# Swaps in a minibinder against an Arcicella response regulator receiver domain

The target is a response regulator receiver domain-containing protein from Arcicella.

Target sequence: MKLTCLIIEDEPLARSLIENFAKRTNKVTVLEQFEDLDEAFNYLERIEYGVDFIFLDVLVKQKSSILMLAQTGKDKEVQIVFVSAFPPNLFKNYDIQYFEWLQKPIPYQDFEEVIQKLHLDKTAKFGDDVSSEEA

Starting minibinder, the first reference: NDFELENEVEVALLKYYRKLQKLKKAGASKSELKKLKDEFKEYLRNFLKEHPDASESVRNLVEFYLEFFEDEDFDDQ

Computed backbone of the complex, before any changes:
Amino acid sequence: MKLTCLIIEDEPLARSLIENFAKRTNKVTVLEQFEDLDEAFNYLERIEYGVDFIFLDVLVKQKSSILMLAQTGKDKEVQIVFVSAFPPNLFKNYDIQYFEWLQKPIPYQDFEEVIQKLHLDKTAKFGDDVSSEEA
Amino acid sequence: NDFELENEVEVALLKYYRKLQKLKKAGASKSELKKLKDEFKEYLRNFLKEHPDASESVRNLVEFYLEFFEDEDFDDQ
């Protein structure tokens, strides 16, 4: 079963790379893409955080996603994979919860490994609905 | 307000980091890298002076980054 995600990134080439890598894994469905941090999180609120995870850049149109998460606590509402040109140690004064950090440029192998980890994590937590009803 | 001031400081840090990486890739000297670092530290000190009524949160962020740049190993990343 494919994971569902959002992509939150204002640079078109970066968004396209993430989408193409996601398609290449055959394990992820991108539900929506956003260029604006507020629009993305308003959408998340509307769907009651009903996605498996999000790809999130640190800067989206000059607005820090790290700072927004630190102020709102929304990092606890959704699984986050950061995709960033910046290393995580620049932000260690903030205690932000996230699943993984992918530093650009992203090798496909690193991307696929994170998707596999997310898939295994969901499968272990979801409780298996394998008692298929025999109709 | 605190979000806008903290966001401004963070954006400035990230712009400094980008410039640093570009200079390193271009083979810039240790003197050039130090000049860039010193300019950013001066920016941070001036930021505190320009915002004397800044909250403790904003001041702690700026002071965190000033201490961060006392470590030469950070600049090697």
């Amino acid at each position: 079963m494919k994971l569902t995600c959002l992509i939150i990134e204002d640079e078109p080439l970066a968004r396209s790379l993430i989408e193409n890598f996601a398609k290449r894994t055959n394990k992820v469905t991108v539900l929506e893409q956003f260029e604006d941090l507020d629009e993305a999180f308003n959408y998340l609120e509307r769907i009651e955080y009903g996605v498996d995870f999000i790809f999130l850049d640190v800067l989206v149109k000059q607005k820090s996603s790290i700072l927004m998460l630190a102020q709102t606590g929304k990092d606890k509402e959704v699984q986050i994979v950061f995709v960033s040109a910046f290393p995580p140690n620049l932000f260690k004064n903030y205690d932000i919860q996230y699943f993984e950090w992918l530093q650009k440029p992203i090798p496909y192998q690193d991307f696929e490994e994170v998707i596999q980890k997310l898939h295994l994590d969901k499968t272990a937590k979801f409780g298996d609905d394998v008692s298929s009803e025999e109709a | 307000n605190d979000f806008e001031l903290e966001n401004e400081v963070e954006v400035a840090l990230l712009k400094y980091y980008r410039k640093l990486q570009k200079l390193k890739k271009a083979g810039a000297s240790k003197s050039e890298l130090k000049k860039l670092k010193d300019e950013f530290k001066e920016y941070l000190r001036n930021f505190l002076k320009e915002h004397p009524d800044a909250s403790e949160s904003v001041r702690n962020l700026v002071e965190f980054y000033l201490e961060f740049f006392e470590d030469e190993d950070f600049d090697d990343q």

Every structure and binding effect described here is predicted by computation, not measured.

## Design 1: V11L

Binder Val11, in helix 1, only grazes the target's Leu59 and Gln62. With leucine there, the design is far less likely to bind, by the model. No reliable complex is predicted, so there are no new contacts to read, though the longer side chain may lack room against these loop residues. Val11 stays.

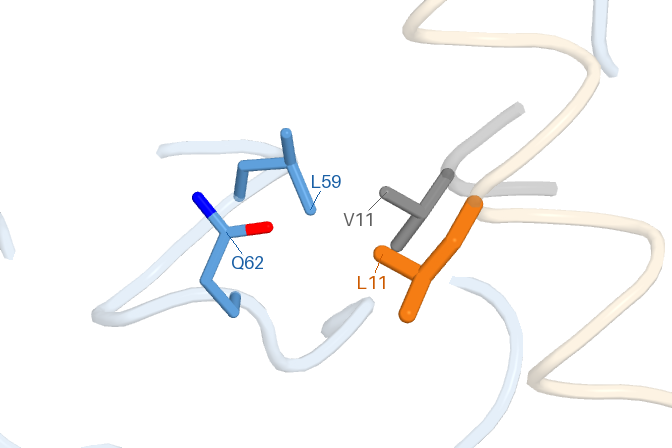
V11L beside target Leu59 and Gln62, with the old side chain in gray, the new one in orange and target residues in blue. In every panel, a dashed line is a polar contact in that particular model; the description keeps to bonds found in a majority of the models.

## Design 2: Y65N

In binder helix 3, Tyr65 hydrogen bonds to the backbone of target Leu90. Swapping it for asparagine leaves the predicted chance of binding about the same. Asn65 holds no steady contact, while binder Glu10 gains packing on target Tyr94. The hydrogen bond seems dispensable or compensated, and the reference is unchanged.

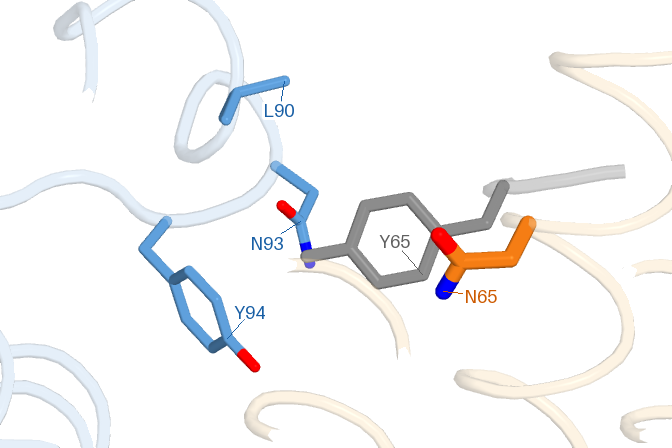
Y65N with target Leu90, Asn93 and Tyr94.

## Design 3: F69Y

Phe69, also in binder helix 3, has no stable contact with the target. The model finds the tyrosine version more likely to bind, and it becomes the reference. Tyr69 makes no steady contact either, so the contacts do not explain the gain.

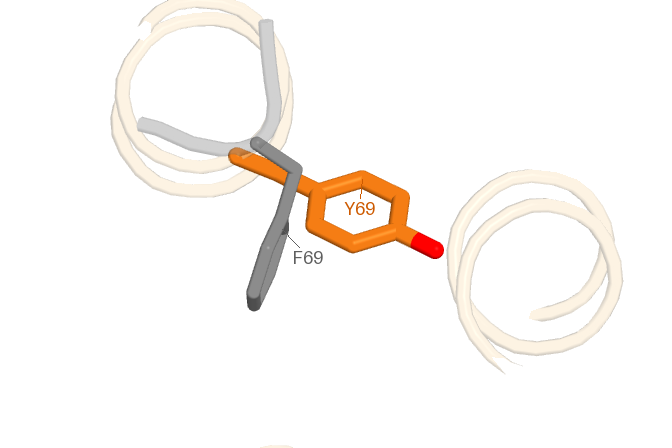
F69Y, with no target residue near enough to draw.

## Design 4: E10I

Binder Glu10, in helix 1, hydrogen bonds to target Ser64 and packs against Phe91. Isoleucine makes the design more likely to bind in the prediction, and the swap is carried forward.

Ile10 rests on the target's Ser64, Leu67 and Tyr94. Elsewhere, binder Glu6 gains a hydrogen bond to target Tyr94, and two starting contacts return: binder Leu61 on Tyr94, and binder Tyr65 to the Leu90 backbone. A carboxylate is costly to strip of water, so this largely greasy patch probably suits a nonpolar side chain better.

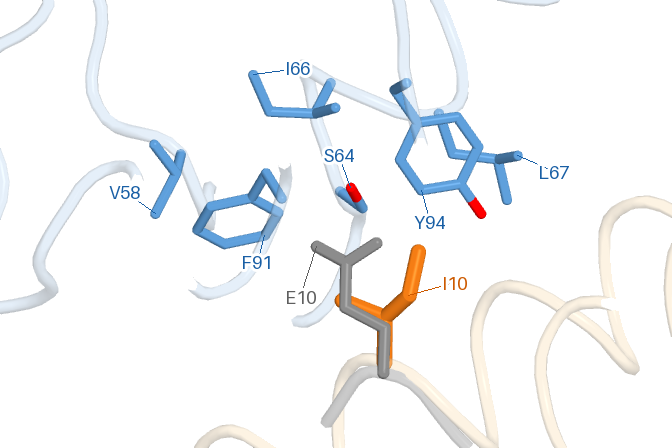
E10I among target Ser64, Leu67, Phe91 and Tyr94.

## Design 5: N7F

Asn7, in binder helix 1, hydrogen bonds to the backbone of target Gln62 and Ser64. With phenylalanine, the modelled likelihood of binding falls sharply, and the swap is dropped.

The ring packs on target Gln62, Lys63, Ser64 and Leu67, but cannot replace the amide's hydrogen bonds. Binder Phe3 also loses target Lys63 and Met68, and binder Glu6 loses its bond to Tyr94. Asparagine probably fixes the helix against this loop in a way that packing cannot.

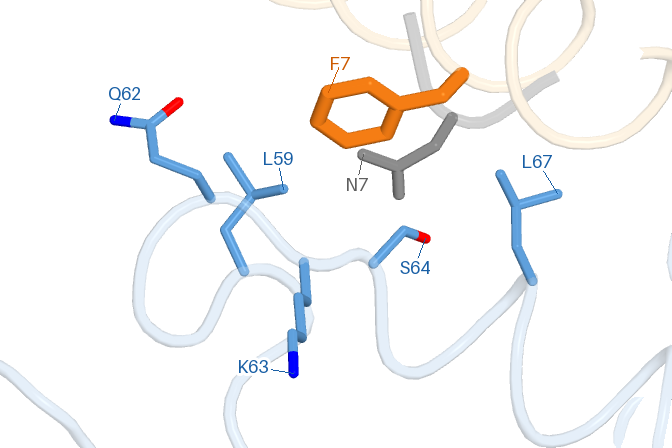
N7F against target Gln62, Lys63, Ser64 and Leu67.

## Design 6: N7G, L14W, R18Y, F64Q

In binder helix 1, Asn7 bonds to the target's loop backbone, Leu14 packs on target Leu59, Phe86 and Phe91, and Arg18 lies on Phe86. In helix 3, Phe64 rests on target Lys92 and Asn93. Changing all four gives a design the model considers far less likely to bind, and it is set aside.

No dependable pose emerges. Losing the Asn7 amide and crowding position 14 with tryptophan are plausible causes, but neither is isolated.

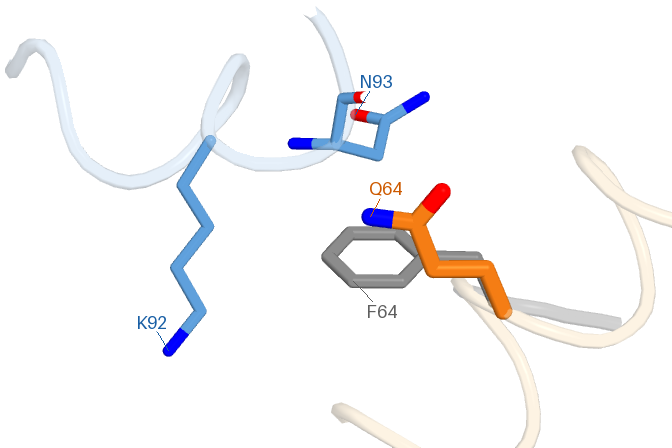
F64Q near target Lys92 and Asn93, with the variant laid onto the earlier design's pose.

## Design 7: K25A

Binder Lys25, in helix 1, has no lasting contact with the target. The alanine design is about as likely to bind as the reference, by the model. Ala25 makes no contact either, which fits a position outside the interface. The swap is not kept.

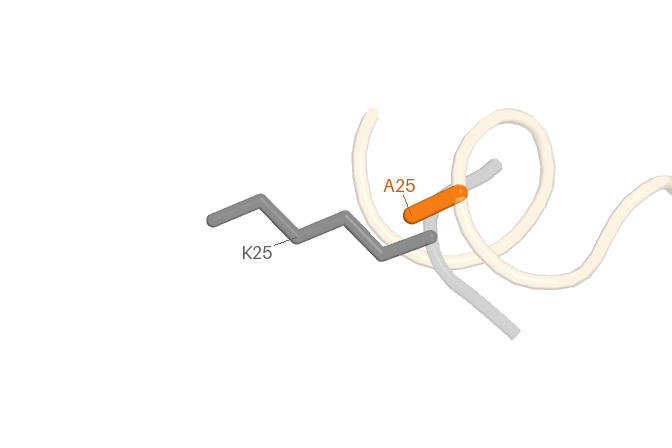
K25A, with no target residue within drawing range.

## Design 8: F68E

In the reference, binder Phe68 of helix 3 packs on target Asn89, Leu90 and Lys92. Glutamate barely moves the predicted likelihood of binding. Glu68 gives up the packing and forms a salt bridge with Lys92, apparently an even trade beside a residue with both a greasy stem and a charged tip. The reference keeps Phe68.

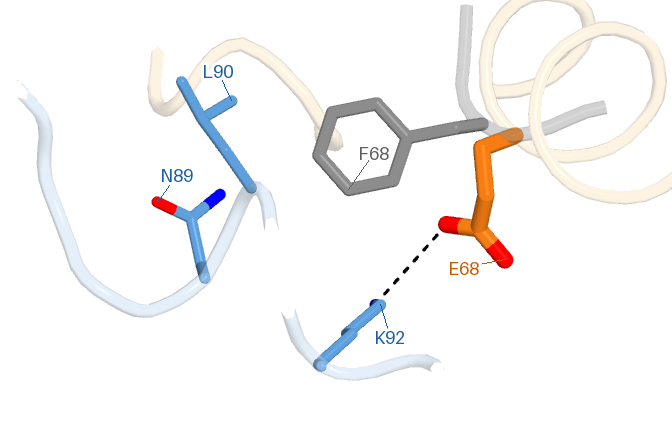
F68E with target Asn89, Leu90 and Lys92.

## Design 9: E6K, K15Y, Y17R, R18G

All four swaps lie in binder helix 1. Glu6 packs on target Leu67 and bonds to Tyr94, Lys15 has no steady partner, Tyr17 covers target Phe86, Pro87 and Leu90, and Arg18 leans on Phe86. Binding becomes much less likely in the model, so none is retained.

The complex cannot be placed with confidence. Arginine at 17 would bring charge to a nonpolar patch, lysine at 6 reverses a charge, and glycine may loosen the helix, but their effects cannot be separated.

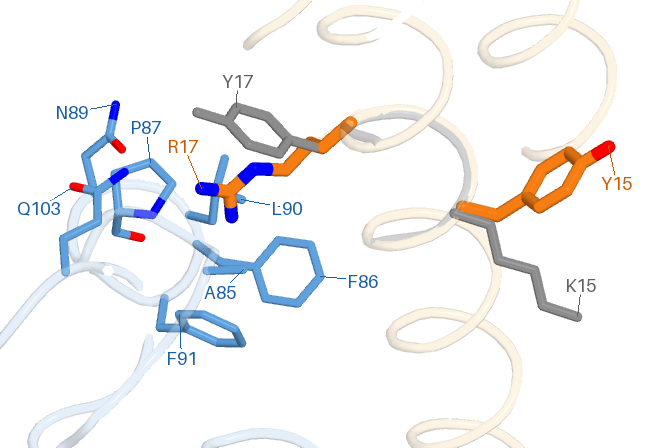
Y17R and K15Y with target Phe86, Pro87 and Leu90, the variant laid onto the earlier design's pose.

## Design 10: F3L, N7G, L13V, Y17F

Along binder helix 1, Phe3 packs on target Lys63, Leu67, Met68 and Gln71, and Asn7 bonds to the loop backbone. Leu13 brushes target Leu90, and Tyr17 covers Phe86, Pro87 and Leu90. The swapped design is predicted to be far less likely to bind and is discarded.

Phe17 and Val13 preserve the old contacts, but Leu3 keeps only target Gln71 and Gly7 merely skims Leu67. Binder Ile10 loses target Ser64 and Leu67, and binder Leu61 loses Tyr94. This suggests that the start of helix 1 comes loose, though no single swap can be blamed.

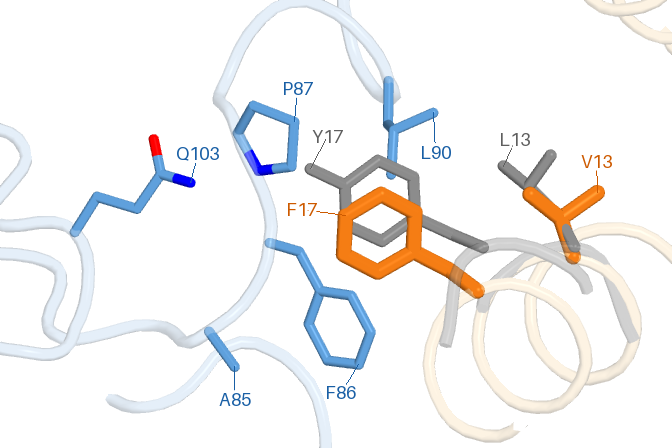
Y17F and L13V near target Phe86, Pro87 and Leu90.

## Design 11: L13M, K15R, K41L, F68E

Binder Leu13 lightly touches target Leu90, while Lys15 and helix 2's Lys41 have no steady contacts. Binder Phe68 packs on target Asn89, Leu90 and Lys92. Together, the swaps make the design more likely to bind, by the model, and all four enter the reference.

Met13 now packs on Leu90, Arg15 grazes target Gln62, Leu41 still has no partner, and Glu68 pairs with Lys92. Binder Tyr65 loses its backbone hydrogen bond. Methionine's longer reach may help, but it is not tested alone, and F68E by itself made little difference in design 8.

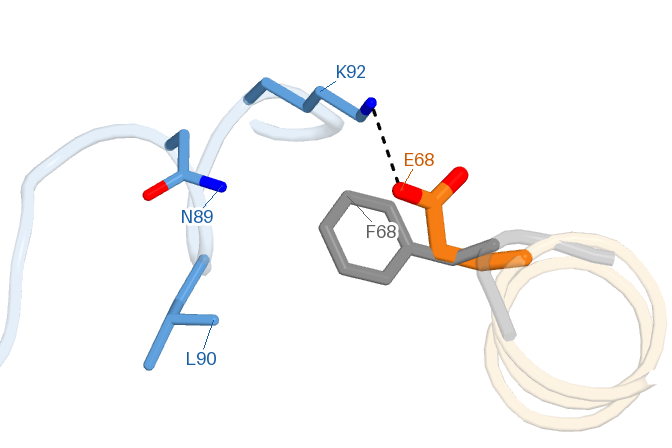
F68E beside target Asn89, Leu90 and Lys92.

## Design 12: L14F

Binder Leu14 sits against the target's Leu59, Phe86 and Phe91. Phenylalanine leaves the design less likely to bind in the model, so leucine remains. Phe14 keeps those partners and adds target Val58, yet the extra contact brings no benefit. The rigid ring probably fits this hydrophobic site less comfortably than leucine.

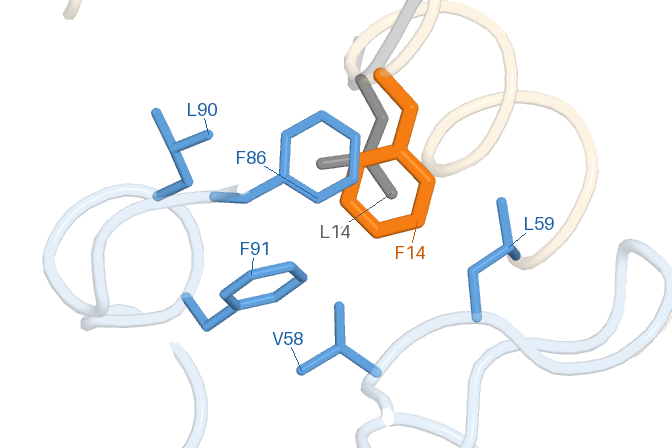
L14F among target Val58, Leu59, Phe86 and Phe91.

## Design 13: I10M

Binder Ile10 packs on target Ser64, Leu67 and Tyr94. The model rates methionine about equally likely to bind. Met10 keeps Tyr94 but trades the other partners for target Ile66 and Phe91, suggesting that the patch accepts more than one nonpolar shape. Ile10 stays.

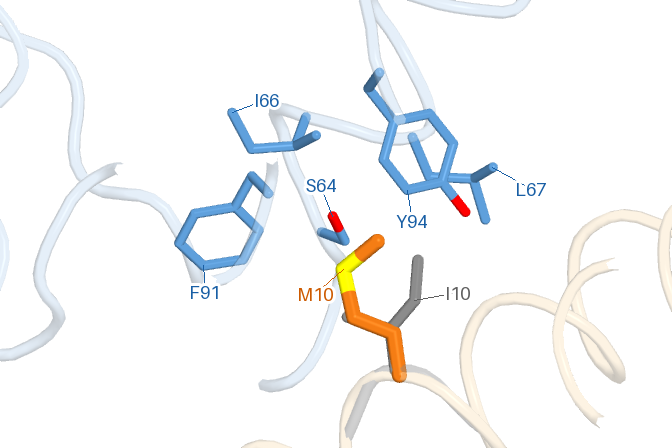
I10M with target Ser64, Ile66, Leu67, Phe91 and Tyr94.

## Design 14: R15Q

Binder Arg15 has only a glancing contact with target Gln62. After the swap to glutamine, the predicted chance of binding is essentially unchanged. Gln15 has no steady partner, so that light touch probably matters little. The reference keeps arginine.

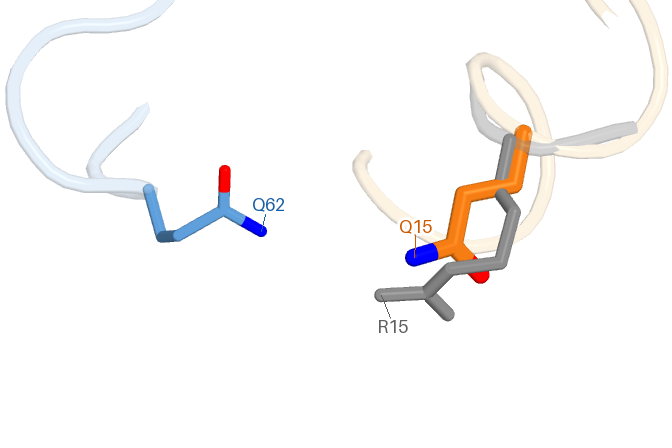
R15Q near target Gln62.

## Design 15: V62I

Val62, in binder helix 3, makes no stable target contact. Isoleucine leaves the design neither clearly more nor less likely to bind, by the model. The added carbon finds no partner on the target, and the swap is not adopted.

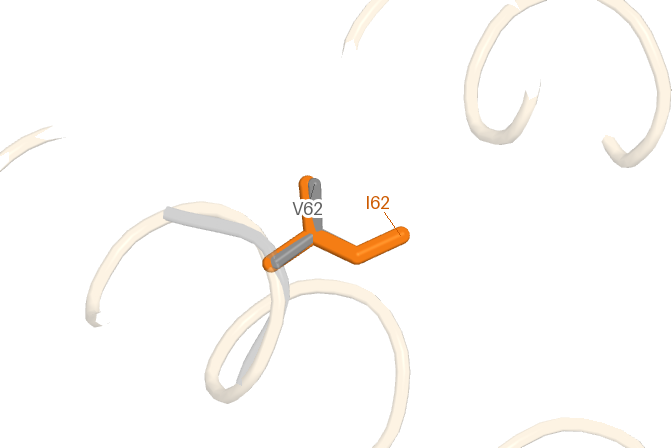
V62I, with no target residue close enough to show.

## Design 16: R18S, L23M, F64Y, D76G

Binder Arg18 packs on target Phe86, and binder Phe64 on target Lys92 and Asn93. Leu23 in helix 1 and Asp76 in a binder loop have no steady contacts. The modelled likelihood of binding holds about level, and the reference stands.

Ser18 only brushes Phe86, Tyr64 retains just Asn93, and Met23 and Gly76 remain without partners. The weakened contacts may be secondary, although opposing effects could cancel.

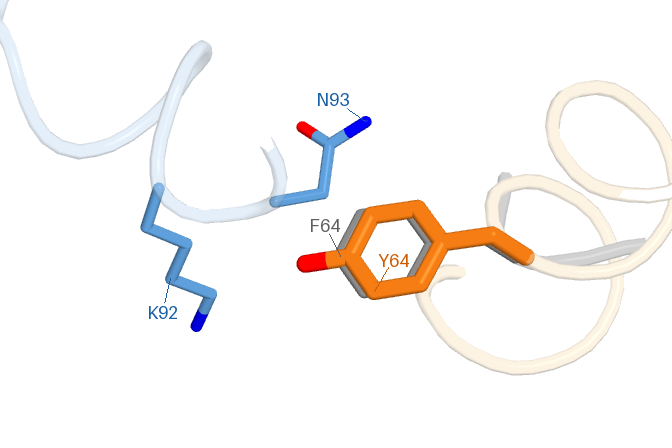
F64Y against target Lys92 and Asn93.

## Design 17: E67K

Binder Glu67, in helix 3, has no lasting target contact. Reversing its charge leaves the design about as likely to bind in the prediction. Lys67 finds no partner, and binder Arg18 loses its packing on target Phe86, another hint that this contact is minor. Glu67 is retained.

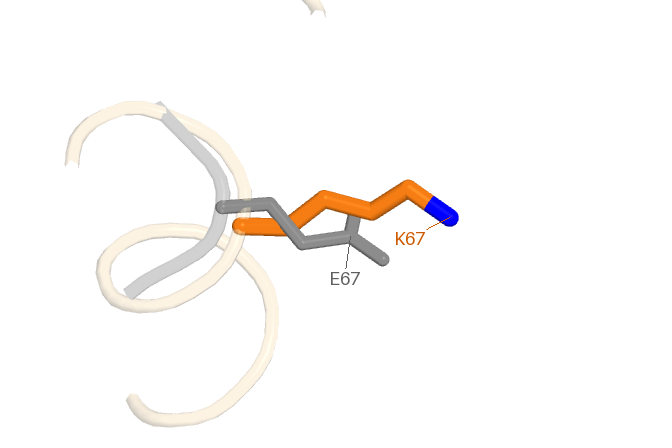
E67K, with no target residue near enough to appear.

## Design 18: L14F, R18P, F64M, E68H

Binder Leu14 packs on target Leu59, Phe86 and Phe91, and binder Arg18 on Phe86. In helix 3, Phe64 lies on target Lys92 and Asn93, and Glu68 pairs with Lys92. By the model, the combination is far less likely to bind, and it goes no further.

Phe14 again adds target Val58, Pro18 and Met64 keep their predecessors' partners, and His68 loses the salt bridge, only skimming target Asn89. Binder Glu6 and Val11 gain packing on target Tyr94 and Gln62 respectively, and binder Tyr65 regains its backbone bond. L14F is unfavorable alone, and the deeper drop may reflect proline straining helix 1 or the lost charge pair.

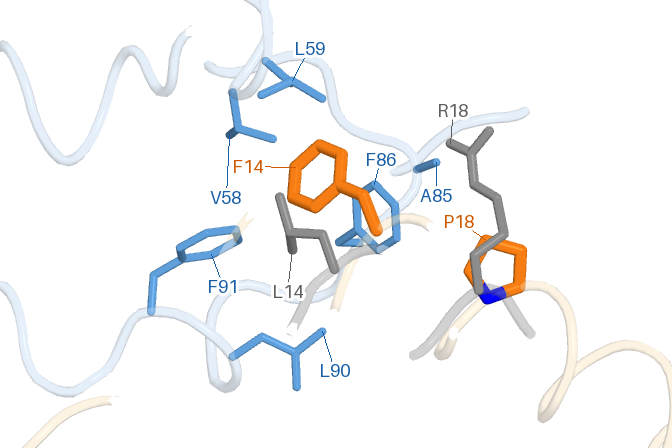
L14F and R18P near target Val58, Leu59, Phe86 and Phe91.

## Design 19: A12G

Ala12, in binder helix 1, has no steady contact with the target. Glycine makes no clear difference to the predicted chance of binding. It makes no contact either, and the helix appears to tolerate the added flexibility. Ala12 stays.

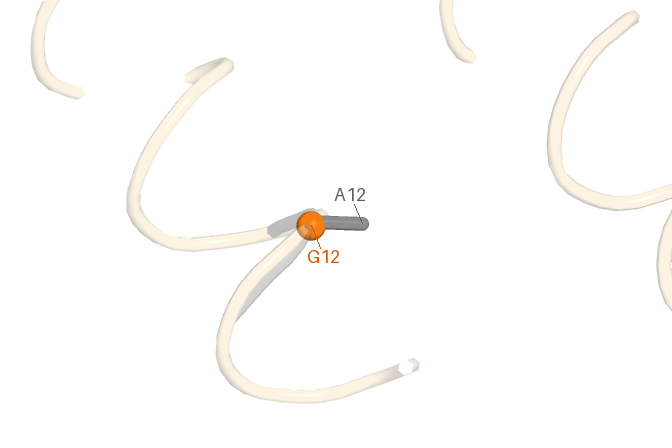
A12G, with no target residue close enough to draw.

## The final design and what the target wants

The best design overall is design 11, carrying E10I, L13M, K15R, K41L, F68E and F69Y. It is predicted to be far more likely to bind than the starting minibinder, and its interface is modelled with confidence.

Final sequence: NDFELENEVIVAMLRYYRKLQKLKKAGASKSELKKLKDEFLEYLRNFLKEHPDASESVRNLVEFYLEEYEDEDFDDQ

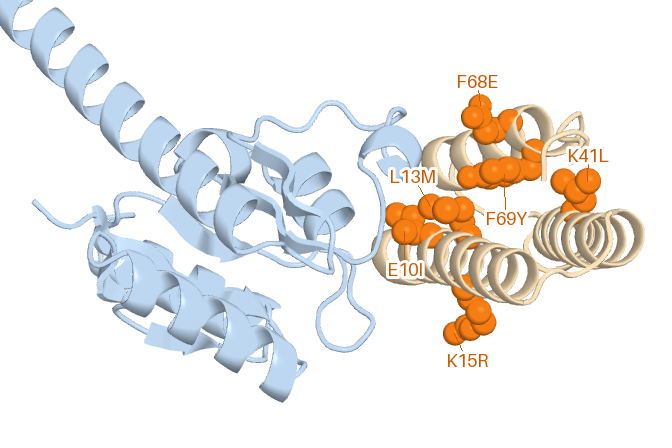
The final complex, with the target in pale blue, the binder in pale orange and side chains that differ from the start as orange spheres.

The predictions favor a binder whose helix 1 presents a mostly nonpolar face, held by a polar anchor. That anchor is Asn7, whose amide bonds to the backbone of target Gln62 and Ser64. Nearby, binder Phe3 covers target Leu67 and Met68, and Glu6 bonds to Tyr94. Position 10 favors a nonpolar side chain such as isoleucine or methionine, and position 14 prefers leucine to phenylalanine against target Leu59, Phe86 and Phe91. Binder Met13 and the Tyr17 ring complete the packing around target Leu90, though neither is tested alone.

Helix 3 appears more forgiving. Binder Leu61 rests on target Tyr94 and Phe64 on Lys92 and Asn93, while position 68 can meet Lys92 with either a ring or an acid. Tyrosine is favored at binder position 69 for reasons the contacts do not reveal.

The predictions argue against replacing binder Asn7, enlarging Val11 to leucine or putting a ring at position 14. Proline in helix 1 and charge at position 17 are also suspect, but only from combined swaps. Touching more of this target helps little unless the side chain suits the space and chemistry of its site.